Nanobody variants against a SPOR domain-containing protein

A methionine on a helix stands at the centre of this binding site, with arginines on the same helix and a stretch of polar residues nearby. The target is a SPOR domain-containing protein from a Gammaproteobacteria bacterium, possibly a single domain of it, and the binder is a nanobody. All structures and binding effects here are computed, not measured, and may be mistaken.

Target sequence: MVGLPSGWVVRVGVFQIPENAKKRRSLLDENGFNVNLEETKLNGKTAIRVFLGPFSTEEEAERMKARAVMVTNDKAFVARYP

Starting nanobody: QVQLVEYGGGSVQAGGYLRLSCVASGSISSLNVYGWYRQAPGKERELVASITIRGKRNYADSVKGRFTISRDNAKNTVYLQMNSLKPEDTAVYYCAAFRPYSDEDVYWGQGTQVTVSS

Predicted complex (target, then binder):
Amino acid sequence: MVGLPSGWVVRVGVFQIPENAKKRRSLLDENGFNVNLEETKLNGKTAIRVFLGPFSTEEEAERMKARAVMVTNDKAFVARYP
Amino acid sequence: QVQLVEYGGGSVQAGGYLRLSCVASGSISSLNVYGWYRQAPGKERELVASITIRGKRNYADSVKGRFTISRDNAKNTVYLQMNSLKPEDTAVYYCAAFRPYSDEDVYWGQGTQVTVSS
């Protein structure tokens, strides 16, 4: 696995069911986003986080968040990465 | 350059209906993701409905079953049919769009007022 640089990401979902993470990725991919996945925990159980970036600046991440929300109709969050 | 212009706002009584139009003009090739947002006084702008590159339609929970987004590609127009209107739907409604696979910002219209009275 190639390590990603530090920066700003847009978290676009956390899913306990892998098929739902795949669907979120596919939806975003076909609407022009470069999507990353990582393993995490949700309520103590293994889950998959779907995110965009890293981006160089918080402003860039906020712009990508606005676009992503229009596609997913779901909350998204700008965060530092890692 | 892209221009988005909203039409169809106005005043209606609760239970009524309105249809909003968003007409896109200018450099609109591949301008394929559209959304309707609204902003009520003192509130943040919120997504109401969207339509994606492959035609998937999304709705805010507060409008599901009452509002319908649709697109007429021949007319470069996106619609929001708003049925069973409630006073809580009172807001300025904005059309928004972006071009996938580009680094452009979201384009916004100037907005159209919708007022729903009891």

Residues are numbered sequentially along each chain, not by an antibody scheme. The methionine is the target's Met70, surrounded in the starting model by the binder's Val33, Tyr37, Leu47, Ser50, Phe98 and Val106. CDR2 reaches the target's Glu30, Asn31, Val71 and Asn73, while CDR3 runs from the region around Asn31 to Arg63 and Arg67. Each variant is compared with the parent, the best design so far.

With isoleucine in place of Pro100 in CDR3, the variant ranks far lower than the parent. Proline rests against the target's Asn31, whereas the variant cannot be placed reliably on the target. Proline restricts the backbone, so its ring may help hold the loop in shape.

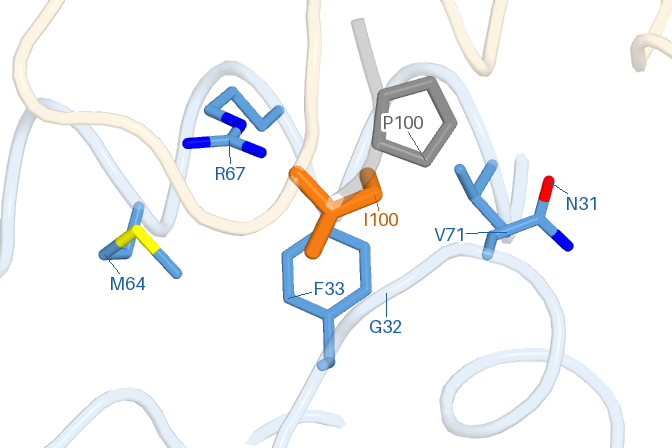
Isoleucine (orange) in place of Pro100 (gray), with the variant laid onto the parent's pose and target residues including Asn31, Phe33 and Arg67 in blue. Here and below, any dashes link polar atoms that lie close in one sampled model; the description keeps to bonds found in a majority of the models.

Aspartate in place of Phe98 greatly reduces predicted binding. This CDR3 ring lies against the target's Phe33, Arg67, Met70 and Val71, and without it no dependable binding mode emerges. A small, charged side chain is probably a poor match for this largely nonpolar patch.

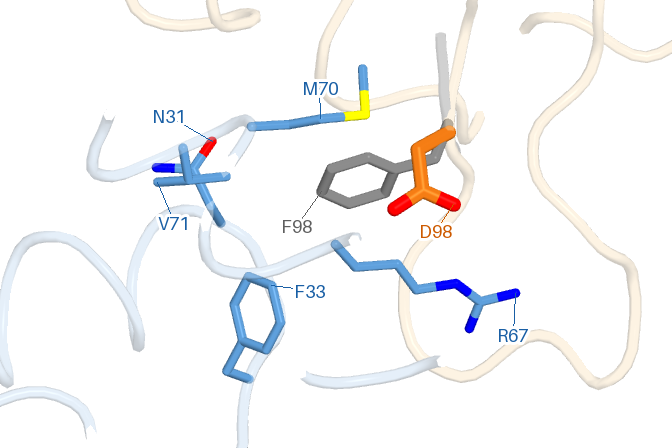
Aspartate in place of Phe98, near the target's Phe33, Arg67, Met70 and Val71.

Tryptophan in place of Phe98, together with phenylalanine in place of Tyr101, scores far below the parent. The binder's Tyr101 normally touches the target's Gly32 and hydrogen-bonds to the backbone of Asp29 and Glu30. The variant's position is uncertain: the larger ring at 98 may crowd its site, or the missing hydroxyl at 101 may cost an anchor.

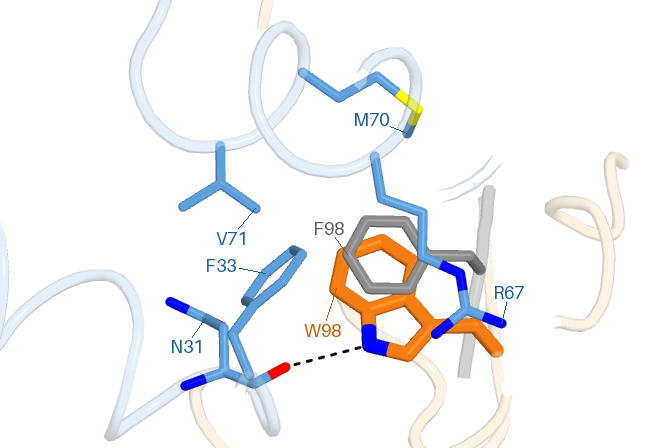
Tryptophan in place of Phe98, near the target's Phe33, Arg67, Met70 and Val71.

Phenylalanine in place of Tyr34 in CDR1, paired with isoleucine in place of Pro100, makes the modelled interaction much weaker. Position 34 loses its faint touch on the target's Met70. Ile100 trades the target's Asn31 for Gly32 and Phe33 and bonds through its backbone to Arg67, while the binder's Tyr101 loses its bond to Asp29. New contacts do not ensure a better design, and the isoleucine fares badly with or without its partner.

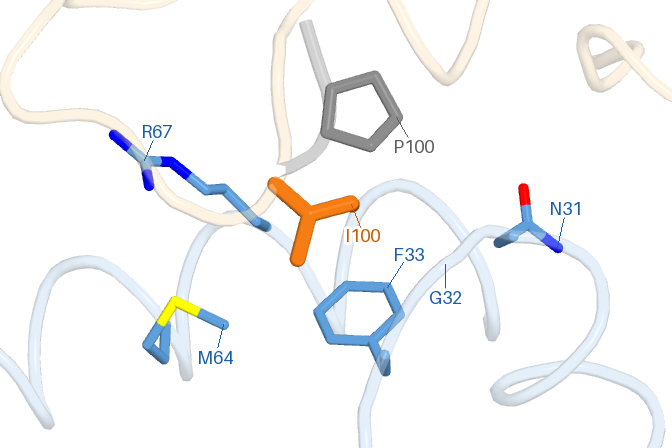
Isoleucine in place of Pro100, with the parent laid onto the variant's pose, near the target's Asn31, Gly32, Phe33 and Arg67.

Predicted affinity is far lower with leucine in place of Val33 and lysine in place of Ser102. In the parent, Val33 touches the target's Met70 and the backbone of Ser102 bonds to Arg67, but the variant finds no convincing orientation. Extra bulk beside the methionine, or a positive charge near the arginine, could be responsible.

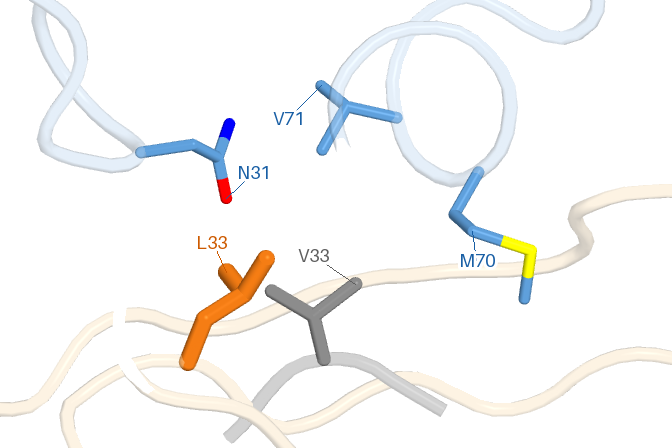
Leucine in place of the binder's Val33, near the target's Asn31, Met70 and Val71.

Methionine in place of Tyr59 in CDR2 ranks far lower. The backbone hydrogen bond from this position to the target's Asn73 disappears, as does the contact between the binder's Pro100 and the target's Asn31. Methionine has the same backbone groups, so the effect is presumably indirect, with the tyrosine ring helping to position this part of the nanobody.

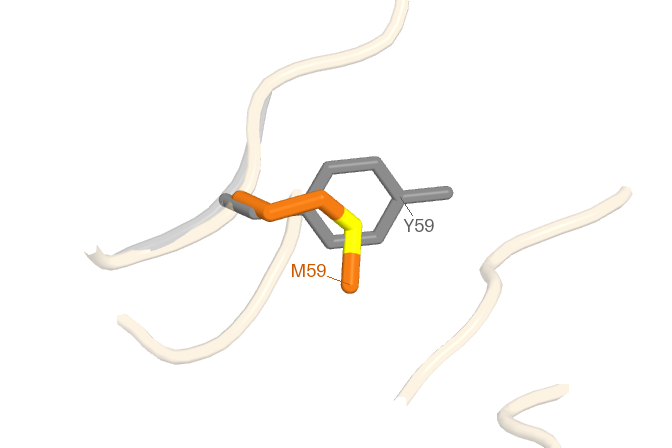
Methionine in place of Tyr59, with the parent laid onto the variant's pose and no target residue close enough to draw.

Combining tyrosine in place of Pro100 with threonine in place of Val106 sharply reduces predicted binding. The original residues meet the target's Asn31 and Met70 respectively, and the variant yields no trustworthy complex. It both frees the loop backbone and puts a hydroxyl beside the methionine, and these effects cannot be separated.

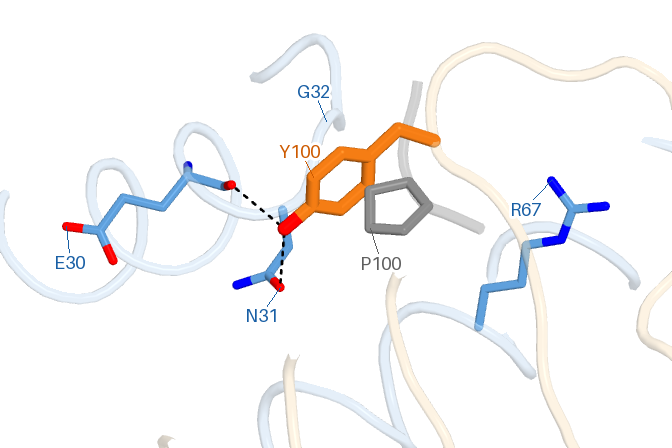
Tyrosine in place of Pro100, near the target's Glu30, Asn31, Gly32 and Arg67.

With leucine in place of Val106, predicted binding is improved. Valine reaches only the target's Met70, whereas leucine also lies against Ala66 and Arg67. The longer nonpolar side chain seems to cover more of the helix face, where even an arginine offers a hydrocarbon stem. This variant becomes the parent.

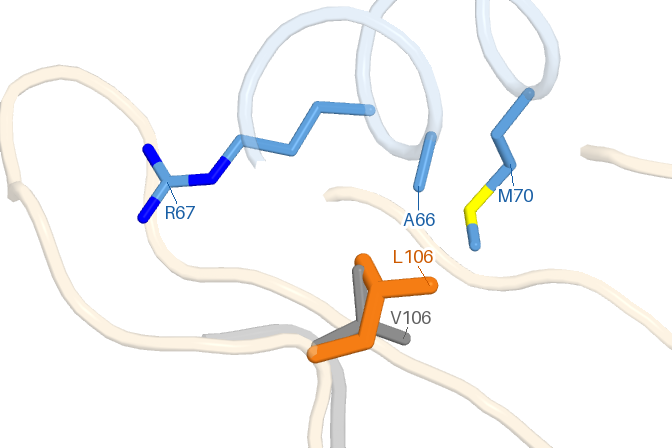
Leucine in place of Val106, beside the target's Ala66, Arg67 and Met70.

Arginine in place of Asn58, along with threonine in place of Pro100, scores far below the new parent. The binder's Asn58 hydrogen-bonds to the backbone of the target's Val71 and touches Asn73, and Pro100 meets Asn31. No reliable arrangement replaces these contacts. Arginine may be too long for that bond, though losing the proline could be enough by itself.

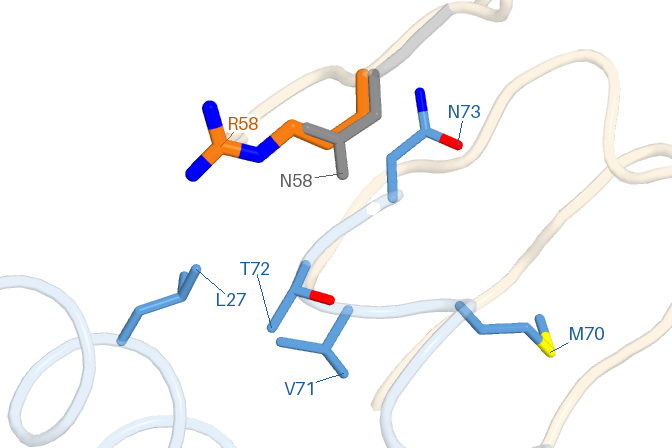
Arginine in place of Asn58, near the target's Leu27, Met70, Val71, Thr72 and Asn73.

The modelled interaction gets much weaker with tyrosine in place of Leu106. Leucine fits against the target's Ala66, Arg67 and Met70, while the tyrosine variant has no well-defined placement. A long, rigid ring with a polar tip may be more than this spot can accommodate.

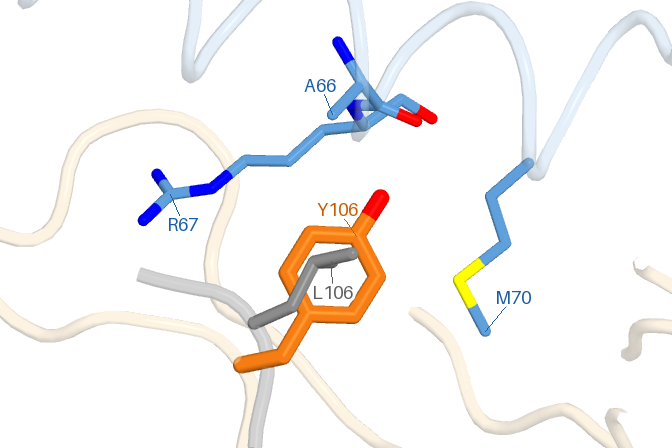
Tyrosine in place of Leu106, beside the target's Ala66, Arg67 and Met70.

Glutamate in place of Lys56, with phenylalanine in place of Leu106, ranks lower. Lys56 in CDR2 leans on the target's Leu27, which glutamate only grazes. Phe106 keeps leucine's partners, the target's Ala66, Arg67 and Met70, so a ring can be housed here. The loss could come from its shape, from the shorter and oppositely charged residue at 56, or from both.

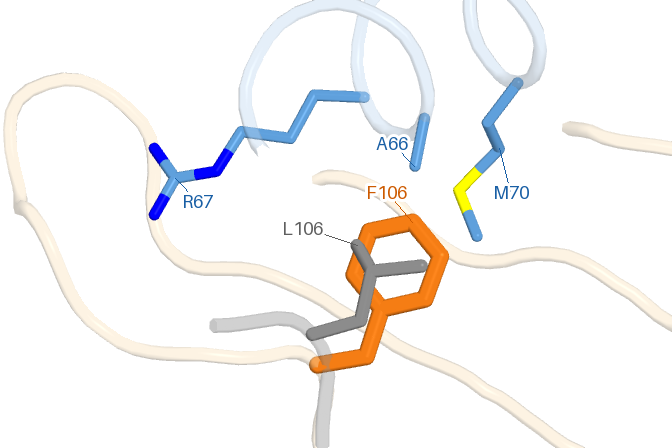
Phenylalanine in place of Leu106, beside the target's Ala66, Arg67 and Met70.

Proline in place of Leu106 gives a far lower predicted affinity. Leucine's fit against the target's Ala66, Arg67 and Met70 gives way to an uncertain complex. Although nonpolar, proline has little reach and lacks a backbone NH, so it may both uncover the helix and distort the end of CDR3.

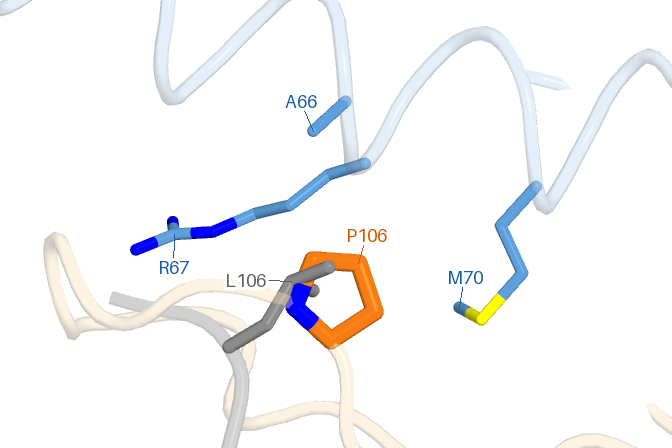
Proline in place of Leu106, beside the target's Ala66, Arg67 and Met70.

Valine in place of Tyr34 scores below the parent. Either residue only brushes the target's Met70. Elsewhere, the binder's Tyr37 and Tyr101 gain bonds to the backbone of the target's Ala66 and Glu30, while Lys56 loses the target's Leu27 and Asp103 loses its backbone bond to Arg63. These mixed shifts do not clearly explain the result.

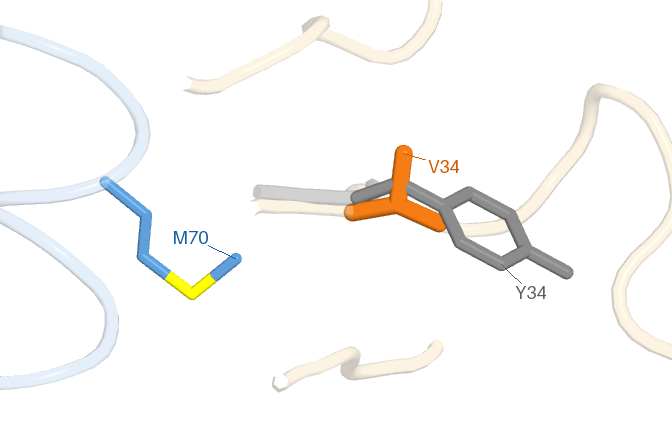
Valine in place of Tyr34, with the target's Met70.

Predicted binding is greatly reduced by glycine in place of Arg99 together with valine in place of Asp103. Gly99 forms a backbone bond to the target's Arg67, which the arginine hardly reached, but position 103 loses its backbone bond to Arg63. The binder's Val33 gains the target's Asn31 and Val71, while Pro100, Tyr101 and Leu106 lose Asn31, Asp29 and Ala66 respectively. CDR3 appears to shift, and either mutation could be the cause.

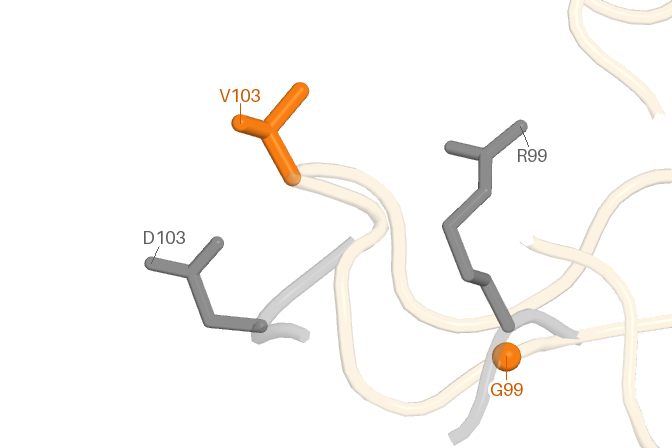
Valine in place of Asp103 and glycine in place of Arg99, with the parent laid onto the variant's pose and no target residue close enough to draw.

With leucine in place of Tyr34, the modelled interaction gets weaker. Position 34 still just skims the target's Met70, but the binder's Tyr37 and Leu106 both lose that methionine, while Val33 gains the target's Val71. Since valine also lowers the ranking, the tyrosine may support the surrounding binder residues in a way that smaller aliphatic side chains cannot.

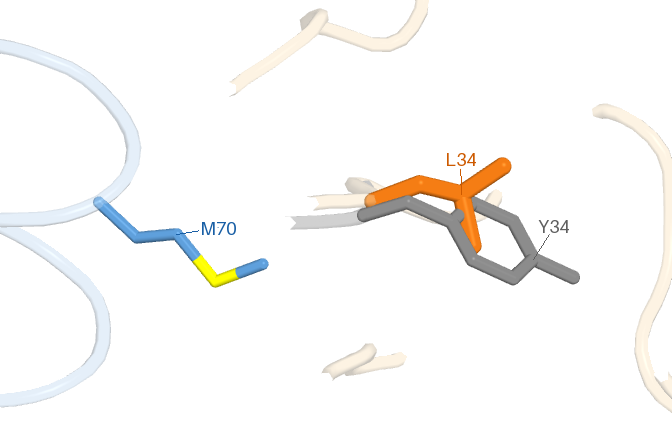
Leucine in place of Tyr34, with the target's Met70.

Serine in place of Asp103 and serine in place of Glu104 together rank higher. The backbone bond at 103 moves from the target's Arg63 to Arg67. Position 104 gives up its backbone bond to Arg67, and Ser104 instead bonds to Arg63 through both backbone and side chain while nestling against Glu60 and Met64. Small, neutral residues may let the loop approach the acidic Glu60, though neither mutation is tested alone.

Elsewhere, the binder's Ala96 gains the target's Met70, Tyr37 bonds to the backbone of Ala66, and Asn58 switches its bond from the backbone of Val71 to that of Met70. The binder's Lys56 and Phe98 lose the target's Leu27 and Val71 respectively. Both serines are carried forward in the new parent.

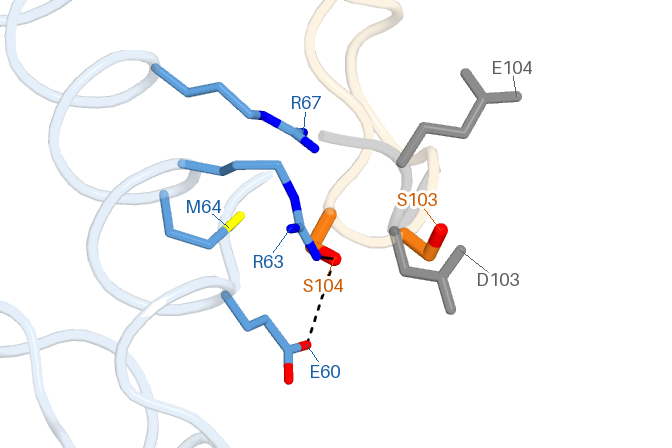
Serines in place of Asp103 and Glu104, with the parent laid onto the variant's pose, near the target's Glu60, Arg63, Met64 and Arg67.

Glycine in place of Arg99, on its own, scores far below this parent. Gly99 again turns a marginal contact with the target's Arg67 into a backbone bond, and the binder's Asn58 and Phe98 regain the target's Val71. However, Ser104 loses the target's Glu60 and its backbone bond to Arg63, and Asp105 loses its backbone bond to Arg67. Glycine's flexibility probably disturbs the loop shape that these contacts require.

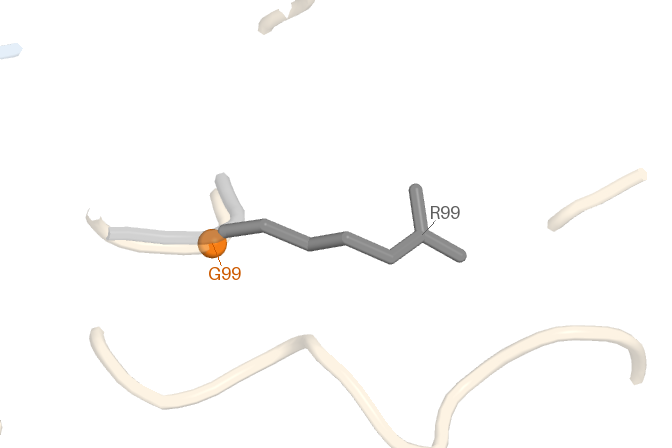
Glycine in place of Arg99, with no target residue close enough to draw.

The best design overall carries serine in place of Asp103, serine in place of Glu104 and leucine in place of Val106. It ranks far higher than the start, and its interface is predicted with confidence. In this model, Leu106 lies against the target's Arg63 and Arg67.

Final nanobody: QVQLVEYGGGSVQAGGYLRLSCVASGSISSLNVYGWYRQAPGKERELVASITIRGKRNYADSVKGRFTISRDNAKNTVYLQMNSLKPEDTAVYYCAAFRPYSSSDLYWGQGTQVTVSS

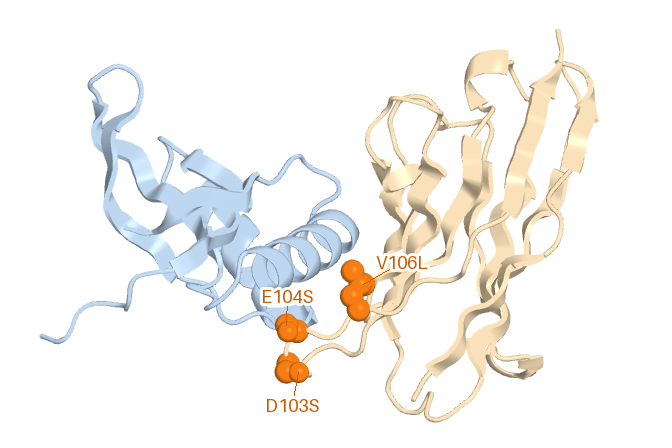
The whole final complex, with the target in pale blue, the binder in pale orange and the side chains that differ from the start as orange spheres.

The predictions favor a binder that encloses the target's Met70 with largely nonpolar side chains, here Val33, Tyr37, Leu47, Ala96 and Phe98, while Ser50 and Asn58 hydrogen-bond to its backbone. Phenylalanine at 98 also covers the target's Phe33 and Arg67. Along the arginine-bearing helix, they favor leucine at binder position 106 and the small, polar serine pair at 103 and 104, with the CDR3 backbone bonding to the target's Arg63 and Arg67. At the edges, the binder's Tyr101 holds the backbone of the target's Glu30, and the backbones of Ile53 and Tyr59 bond to Asn31 and Asn73.

They also favor keeping the binder's Tyr34, Tyr59, Arg99 and Pro100, which seem to matter more for shape than for direct side-chain contact. The changes to avoid, on these predictions, are aspartate at 98, glycine at 99, tyrosine or proline at 106, valine or leucine at 34, methionine at 59 and isoleucine at 100.